Student: What is the target, and where is its site?

Tutor: It is a DUF465 domain-containing protein from Marinicella, possibly just one domain of it. The site is mostly helical, with a short stretch of loop.

Student: The target sequence is: MRLSQSEIVQKIAELENEHHELNEVIEVLINLDNIDELKIKRMKKQKLLIKDMLICFENMLIPDIDA

The starting binder, an antibody Fv, is: VH: DVQLQESGPGLVKPSQSLSLTCTVTGYSITSRASWNWIRQFPGNELEWMGYIDFDGDINYNPSLKSRISITRDTSKNQFFLQLNPVTTEDTATYYCARLKLSKQILDYWGQGTLVTVSA VL: DIKMTQSPSLMSASPGEKVTMTCSASSSINYVYWYQQKPRSSPKPWIYLTSNLASGVPARFSGSGSGTSYSLTISSMEAEDAATYYCQQSRNNRWTFGAGTKLEIK

Here is the predicted structure of the unmutated complex.
């Protein structure tokens, strides 16, 4: 099923929130004295995936719609 | 809203196994958090028992290491505690709790369930 | 294990008084966490990463400290602040709690 423009906007907002939270988690975990470097690497890869998904959904937005 | 609820038998005999379930609603246990068991003894001392995190990685309190098992069922959004064997010293209120990774604090706790170990 | 020693174990304060309770670690830690617990209730997150207030915690609360010495301060005591406060540390992925400070209203 195709997503509506409002569904695309909602998905972008969700991905932006997830990206922000993931940044916060990575920053805290890096500063702990028992760093799990493999887990942090996986989270950084997830952050890159979210950025790619944001670009994809942002490209689906219709900037000008004639009524 | 995130809610955690402990369930299981309230009375267990010495040398047997204690089994508890934590049911999580309003948040997926595979989302970025860790899922903890904490107990509070009569006299109010708190003890962290262990966790299973969003990736399924496990960490146990070394004092319980030979007796504890924490597992999960992601399809039911539940995680579990097993403590075997138990003694009367294991009598406590058992809590499940979420650790918010970005803040490193246990931000949601269940209401707790009293488990009495008695012959 | 890093032992957390809370002092005092019991204290009282009148409304409006400044309250300070302490938490000492047996060796150096990076951060301390505080939980508030009232009777018949589970603990609530109160202060995280030493000095940050958890959601819904009144601004009259503050946390400070470093190394082995940490404190929780209430700038002006209110009746609702009567509770037991636990500190906790997580160094080496091993979590230990203090025995608690019970705070009563006069």
């Amino acid at each position: 099923m195709r997503l509506s423009q409002s569904e695309i906007v909602q998905k972008i907002a969700e991905l932006e929130n997830e990206h922000h939270e993931l940044n916060e988690v990575i920053e805290v975990l890096i500063n702990l004295d028992n760093i799990d470097e493999l887990k942090i690497k996986r989270m950084k890869k997830q952050k890159l995936l979210i950025k790619d998904m944001l670009i994809c959904f942002e490209n689906m937005l219709i900037p000008d719609i004639d009524a | 809203d995130v809610q955690l609820q402990e369930s299981g038998p309230g009375l267990v005999k010495p040398s047997q196994s204690l089994s508890l379930t934590c049911t999580v609603t309003g948040y997926s246990i595979t989302s970025r958090a860790s899922w903890n068991w904490i107990r509070q003894f009569p006299g109010n001392e708190l003890e962290w028992m262990g966790y299973i995190d969003f990736d399924g990685d496990i960490n146990y309190n070394p004092s319980l290491k030979s007796r504890i098992s924490i597992t999960r069922d992601t399809s039911k959004n539940q995680f579990f505690l097993q403590l075997n064997p138990v003694t009367t010293e294991d009598t406590a209120t058992y809590y499940c709790a979420r650790l918010k990774l970005s803040k490193q604090i246990l931000d949601y706790w269940g209401q707790g369930t009293l488990v009495t170990v008695s012959a | 294990d890093i032992k957390m020693t809370q002092s005092p174990s019991l204290m009282s304060a009148s409304p409006g008084e400044k309250v300070t309770m302490t938490c000492s670690a047996s060796s150096s830690i990076n951060y301390v966490y505080w939980y508030q617990q009232k009777p018949r209730s589970s603990p609530k997150p109160w202060i995280y990463l030493t000095s940050n207030l958890a959601s819904g915690v009144p601004a009259r609360f503050s946390g400070s400290g470093s190394g082995t010495s940490y404190s929780l301060t209430i700038s002006s005591m209110e009746a609702e602040d009567a509770a037991t406060y636990y500190c906790q540390q997580s160094r080496n992925n091993r979590w230990t709690f203090g025995a608690g400070t019970k705070l009563e209203i006069k």

Tutor: Every structure and binding outcome here is computed, not measured. Numbering runs sequentially along each chain. HC and LC mark the binder's heavy and light chains; unmarked residues are the target's.

Student: Would the LC Asn30Lys variant bind less well than the start?

Tutor: No, it is predicted to bind better. In CDR-L1, asparagine only grazes Asn31 and Asp33. The longer lysine rests against Asn31 and hydrogen-bonds to its backbone, and a backbone hydrogen bond forms with Asp33, probably anchoring this loop. This becomes the best design so far.

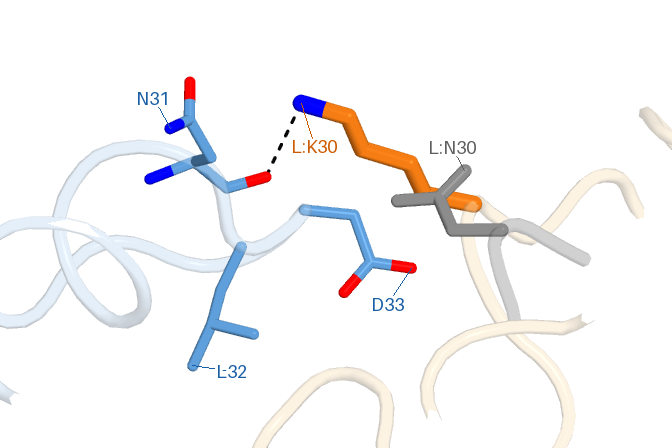
LC Asn30Lys beside Asn31, Leu32 and Asp33, with the old side chain gray, the new orange and target residues blue. Only one of the repeated predictions is pictured each time, with dashes for its possible hydrogen bonds; the text follows the consensus of the predictions, so the two can differ.

Student: How should HC Tyr27Asn rank against that?

Tutor: About level, by prediction. Neither residue makes steady target contact from this CDR-H1 position, and the replacement is dropped.

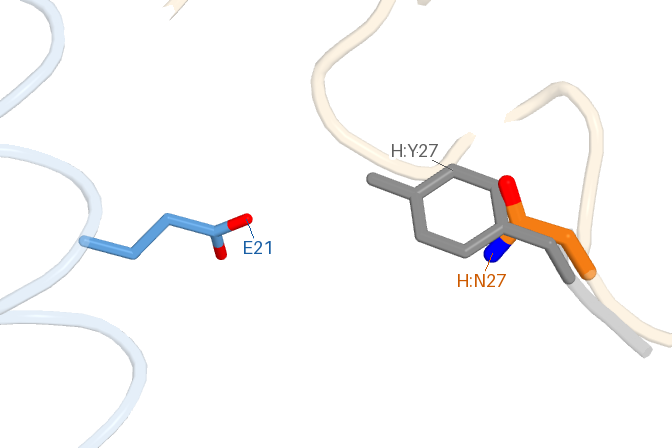
HC Tyr27Asn with Glu21.

Student: Is the binder worse after LC Tyr31Asn/Asn93Ile?

Tutor: Yes, it is expected to bind worse. The tyrosine's packing on Leu32 disappears, as does that of LC Lys30 on Asn31. LC position 93 has no steady contact either way, so the lost ring is the likelier cause.

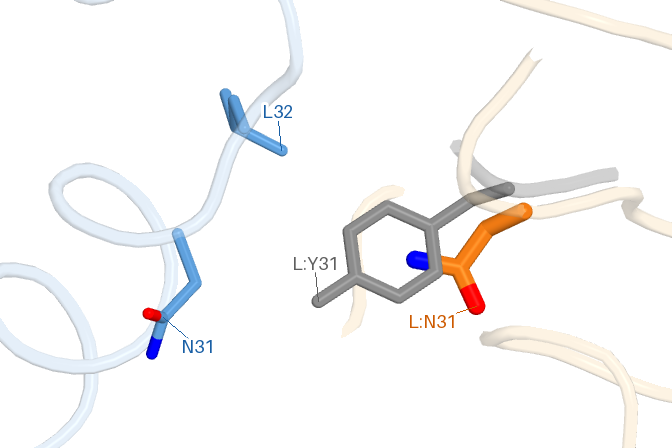
LC Tyr31Asn with Asn31 and Leu32.

Student: After HC Arg32Glu/Gln104Arg, does it bind more or less avidly?

Tutor: Far less avidly, the model suggests, with no reliable pose. The arginine it removes forms a salt bridge with Glu18, packs on Leu22 and hydrogen-bonds to Gln46; the glutamine covers Val28 and Leu32. Glutamate might repel Glu18, or the new arginine might suit that nonpolar patch poorly.

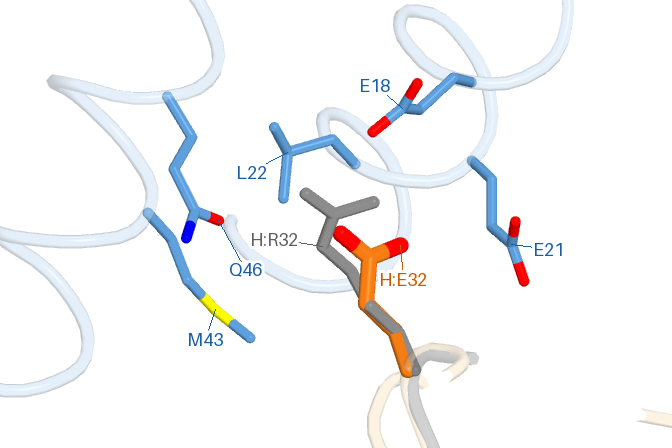
HC Arg32Glu, laid onto the earlier design's pose, with Glu18, Leu22 and Gln46.

Student: Would HC Asp53Ser/Phe54Trp bind less well than the best design so far?

Tutor: No, about as well in the prediction. In CDR-H2, serine gives up the salt bridge to Lys39, while tryptophan keeps the packing on Met43 and also reaches Lys39. Loss and gain may cancel, and neither replacement stays.

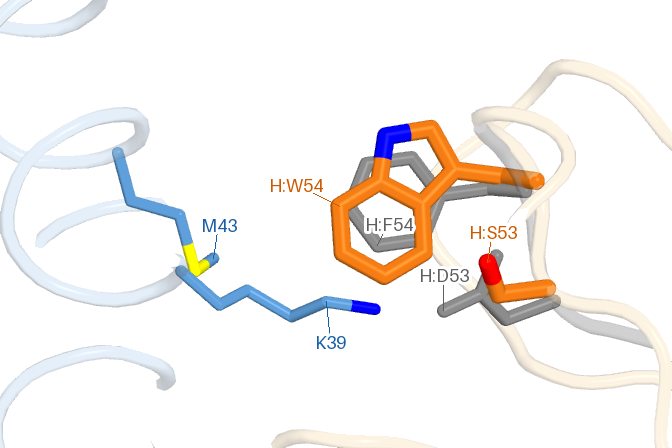
HC Asp53Ser/Phe54Trp with Lys39 and Met43.

Student: Where should HC Ser102Ala/LC Arg91Lys rank?

Tutor: Its computed binding is about level, so it is set aside. Alanine sits against Glu24 and Val25 as serine does, and lysine against Asp33 as arginine does. LC Asn92 gains a backbone hydrogen bond to Asn34, without evident benefit.

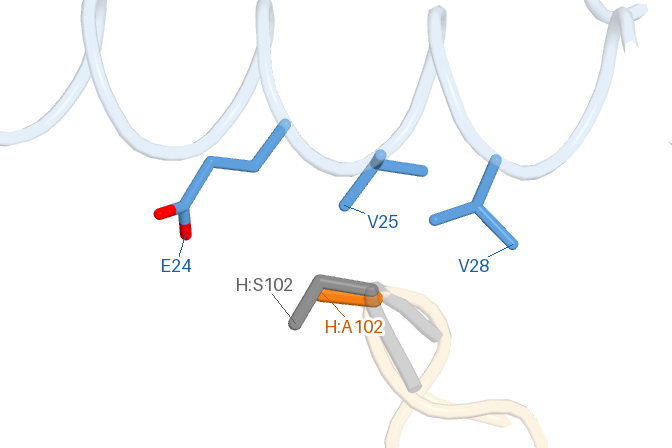
HC Ser102Ala with Glu24, Val25 and Val28.

Student: Is the binder worse after HC Ser102Arg/LC Arg91Pro?

Tutor: Yes, it is predicted to be worse, and its placement is uncertain. Arginine may be too big for serine's spot against Glu24 and Val25, while proline removes a positive side chain from Asp33 and could distort CDR-L3.

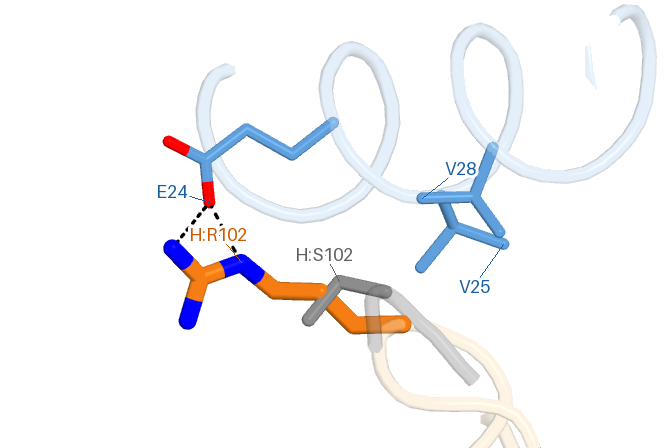
HC Ser102Arg with Glu24, Val25 and Val28.

Student: Does HC Asp55Asn/LC Asn92Asp bind more or less avidly?

Tutor: Apparently neither; modelled binding looks unchanged, so it is not kept. Neutralizing HC Asp55 removes salt bridges to Lys39 and Arg42, and HC Asp57 loses its bridge to Lys39. LC Asp92 gains a hydrogen bond to Asn34, which may compensate.

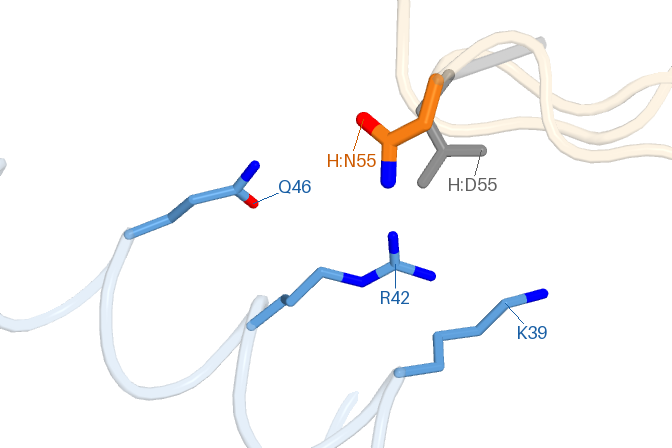
HC Asp55Asn with Lys39, Arg42 and Gln46.

Student: Would HC Arg32Lys/Leu101Phe bind less well?

Tutor: Yes, far less well by prediction, with no trustworthy pose. Lysine keeps the charge but may not reproduce arginine's contacts with Glu18, Leu22 and Gln46. In CDR-H3, phenylalanine may be too bulky where leucine meets Val25.

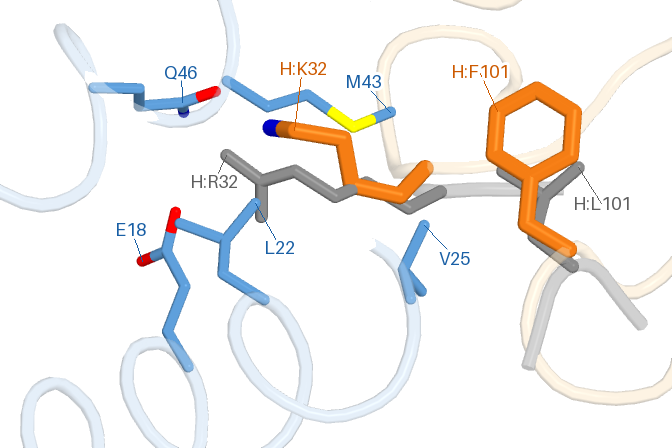
HC Arg32Lys/Leu101Phe with Glu18, Leu22, Val25 and Gln46.

Student: How should LC Tyr31Ser rank?

Tutor: Below the best design so far in predicted binding. Serine loses the contact with Leu32, LC Lys30 again slips off Asn31, and HC Asp57 nears the like-charged Asp36. This lone replacement suggests the ring both covers Leu32 and supports its neighbor.

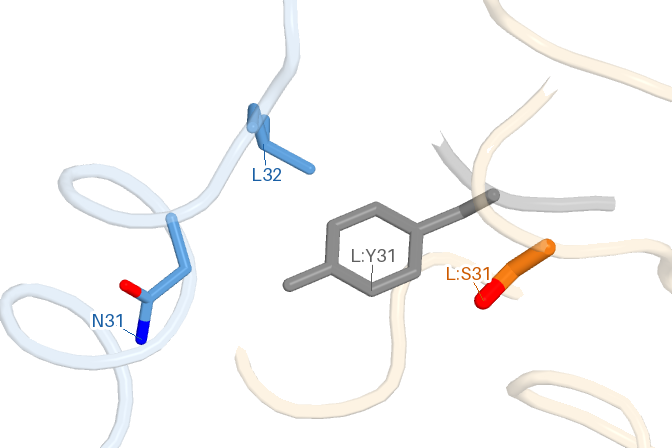
LC Tyr31Ser with Asn31 and Leu32.

Student: Is the binder worse after HC Asp55Glu/Gln104Asn?

Tutor: No, it is expected to bind better, and becomes the best design so far. Glutamate keeps the salt bridges to Lys39 and Arg42, while asparagine keeps Leu32 but leaves Val28. Glutamate's extra reach might help, but the contacts don't explain the gain or assign it to either replacement.

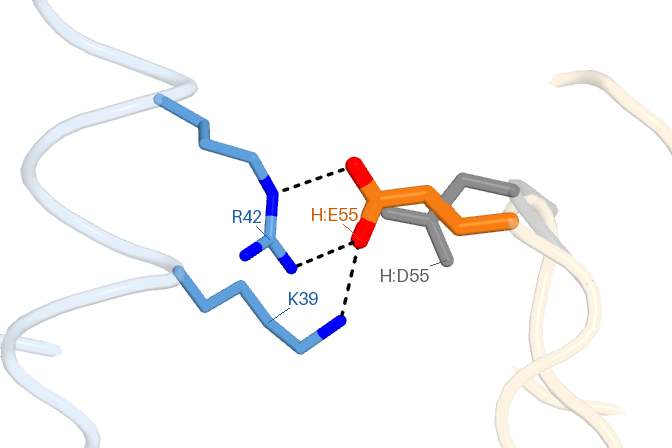
HC Asp55Glu with Lys39 and Arg42.

Student: After HC Leu101Pro/LC Arg91Asn, is binding more or less avid?

Tutor: Far less avid, the prediction says, and no dependable pose emerges. The side chains resting on Val25 and Asp33 are both shortened, and proline may also bend CDR-H3.

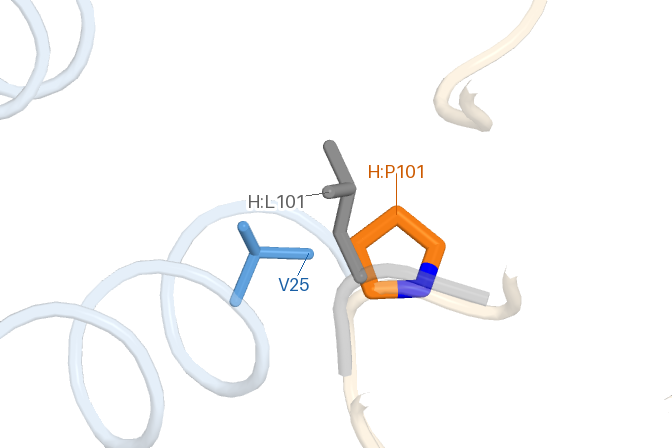
HC Leu101Pro with Val25.

Student: Would HC Ser102Leu/Lys103Arg bind less well?

Tutor: Yes, it is computed to bind far less well, without a convincing pose. The lysine only brushes Val28, so I suspect crowding by leucine against Glu24 and Val25. That fits the alanine and arginine variants at HC position 102, though none isolates it.

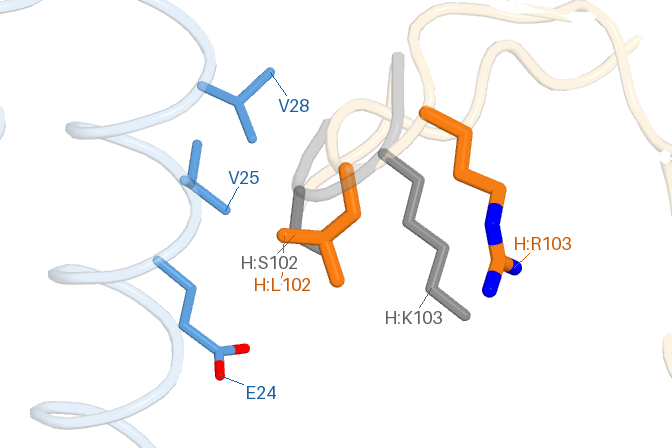
HC Ser102Leu/Lys103Arg with Glu24, Val25 and Val28.

Student: Where should LC Ser90Tyr rank?

Tutor: Lower, by prediction. Serine hardly reaches Asn34; tyrosine packs on Leu32, but LC Lys30 loses its backbone hydrogen bond to Asp33. The added bulk may disturb a more useful contact.

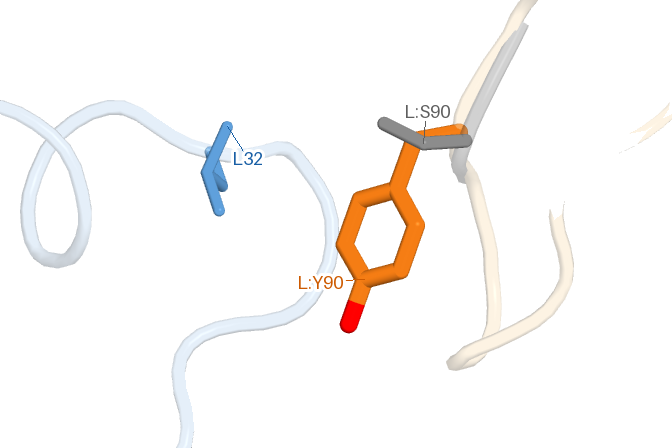
LC Ser90Tyr with Leu32.

Student: Is the binder worse after LC Arg91Gln?

Tutor: Yes, modelled binding is worse. Glutamine still packs on Asp33 and adds a hydrogen bond, and its neighbors gain contacts, but the LC Lys30 bond to Asp33 and the HC Asp57 bridge to Arg42 go. Since the lysine variant holds level, positive charge near Asp33 probably matters.

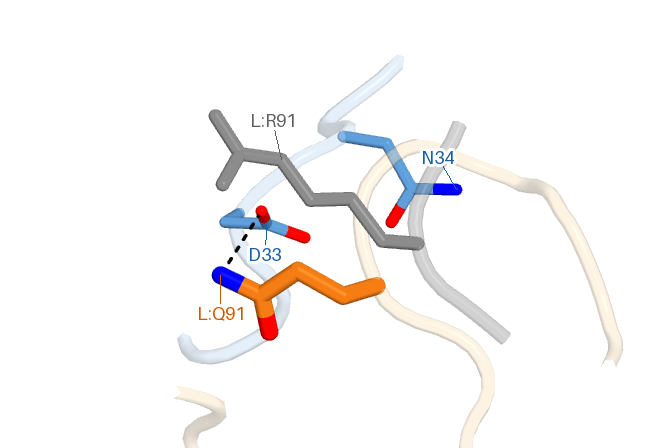
LC Arg91Gln with Asp33 and Asn34.

Student: Does HC Phe54Lys/Asp57Thr bind more or less avidly?

Tutor: Less avidly, the model suggests. Phenylalanine's packing on Met43 and aspartate's bridges to Lys39 and Arg42 vanish, and HC Glu55 loses Lys39 too. HC Arg32 picks up Met43, but a more positive loop presumably suits this basic patch poorly.

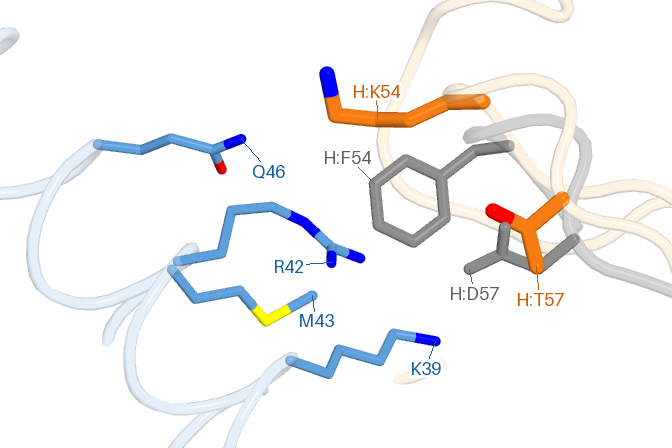
HC Phe54Lys/Asp57Thr with Lys39, Arg42, Met43 and Gln46.

Student: Would HC Leu101Phe/LC Lys30Met bind less well?

Tutor: Yes, far less well in the prediction, and the pose is unresolved. Methionine lacks lysine's amino group for bonding to the Asn31 backbone, and phenylalanine may again crowd Val25. Either could be responsible.

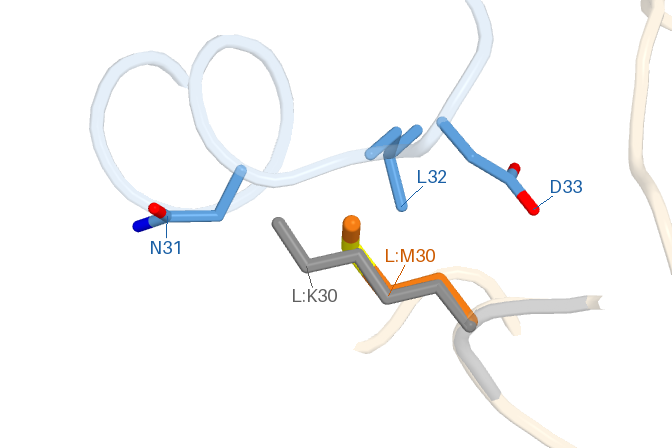
LC Lys30Met, laid onto the earlier design's pose, with Asn31, Leu32 and Asp33.

Student: How should HC Arg32Leu/Asp53Trp rank?

Tutor: Above the best design so far in predicted binding, so both replacements are kept. Leucine gives up Glu18 and Gln46 but packs on Glu21 and Leu22. Tryptophan trades the Lys39 salt bridge for packing on Leu29 and Lys39. HC Asp57 now also packs on Lys39, while HC Glu55 loses its bridge there and HC Ser102 leaves Val25. Burying nonpolar surface plausibly outweighs these losses, though the two replacements cannot be separated.

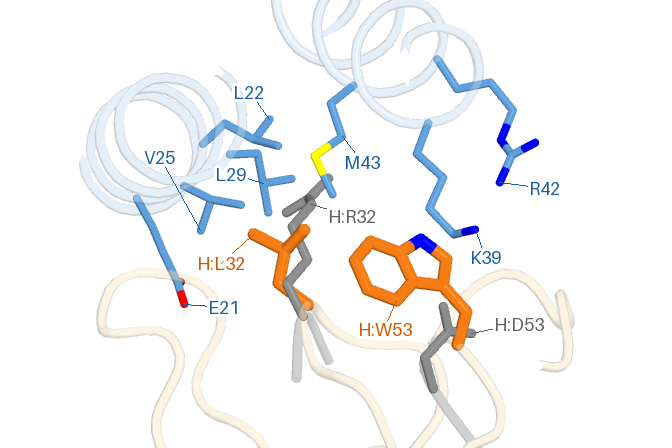
HC Arg32Leu/Asp53Trp with Glu21, Leu22, Leu29 and Lys39.

Student: Which design is best overall?

Tutor: That one, carrying HC Arg32Leu/Asp53Trp/Asp55Glu/Gln104Asn and LC Asn30Lys. It is predicted to bind far better than the start, with moderate confidence in its interface.

Its sequence is: VH: DVQLQESGPGLVKPSQSLSLTCTVTGYSITSLASWNWIRQFPGNELEWMGYIWFEGDINYNPSLKSRISITRDTSKNQFFLQLNPVTTEDTATYYCARLKLSKNILDYWGQGTLVTVSA VL: DIKMTQSPSLMSASPGEKVTMTCSASSSIKYVYWYQQKPRSSPKPWIYLTSNLASGVPARFSGSGSGTSYSLTISSMEAEDAATYYCQQSRNNRWTFGAGTKLEIK

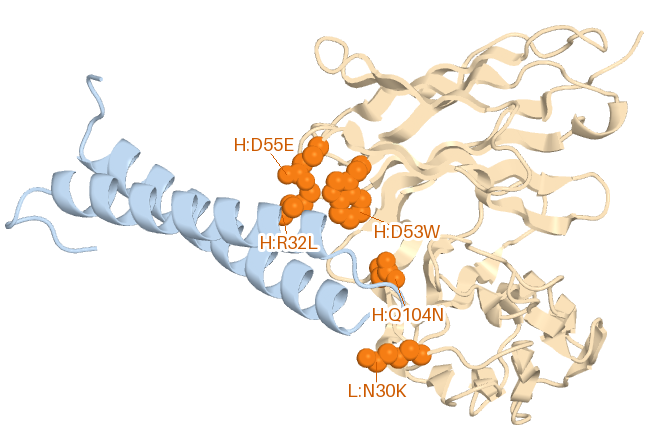
The final complex, target pale blue and binder pale orange, with side chains that differ from the start as orange spheres.

Student: What does this target want from a binder?

Tutor: The predictions favor nonpolar packing on the helices: HC Leu32 on Leu22, HC Trp53 on Leu29, HC Leu101 on Val25, and an aromatic at HC position 54 on Met43. They favor acids at HC positions 55 and 57 facing Lys39 and Arg42, and a small residue at HC position 102. At the target's loop, they favor LC Tyr31 and HC Asn104 on Leu32, with positive side chains at LC positions 30 and 91 near Asn31 and Asp33.

They argue against shrinking LC Tyr31, neutralizing LC Arg91 or putting tyrosine at LC position 90. With less certainty, since those replacements come in pairs, they also disfavor phenylalanine or proline at HC position 101, bulk at HC position 102, and a more positive CDR-H2.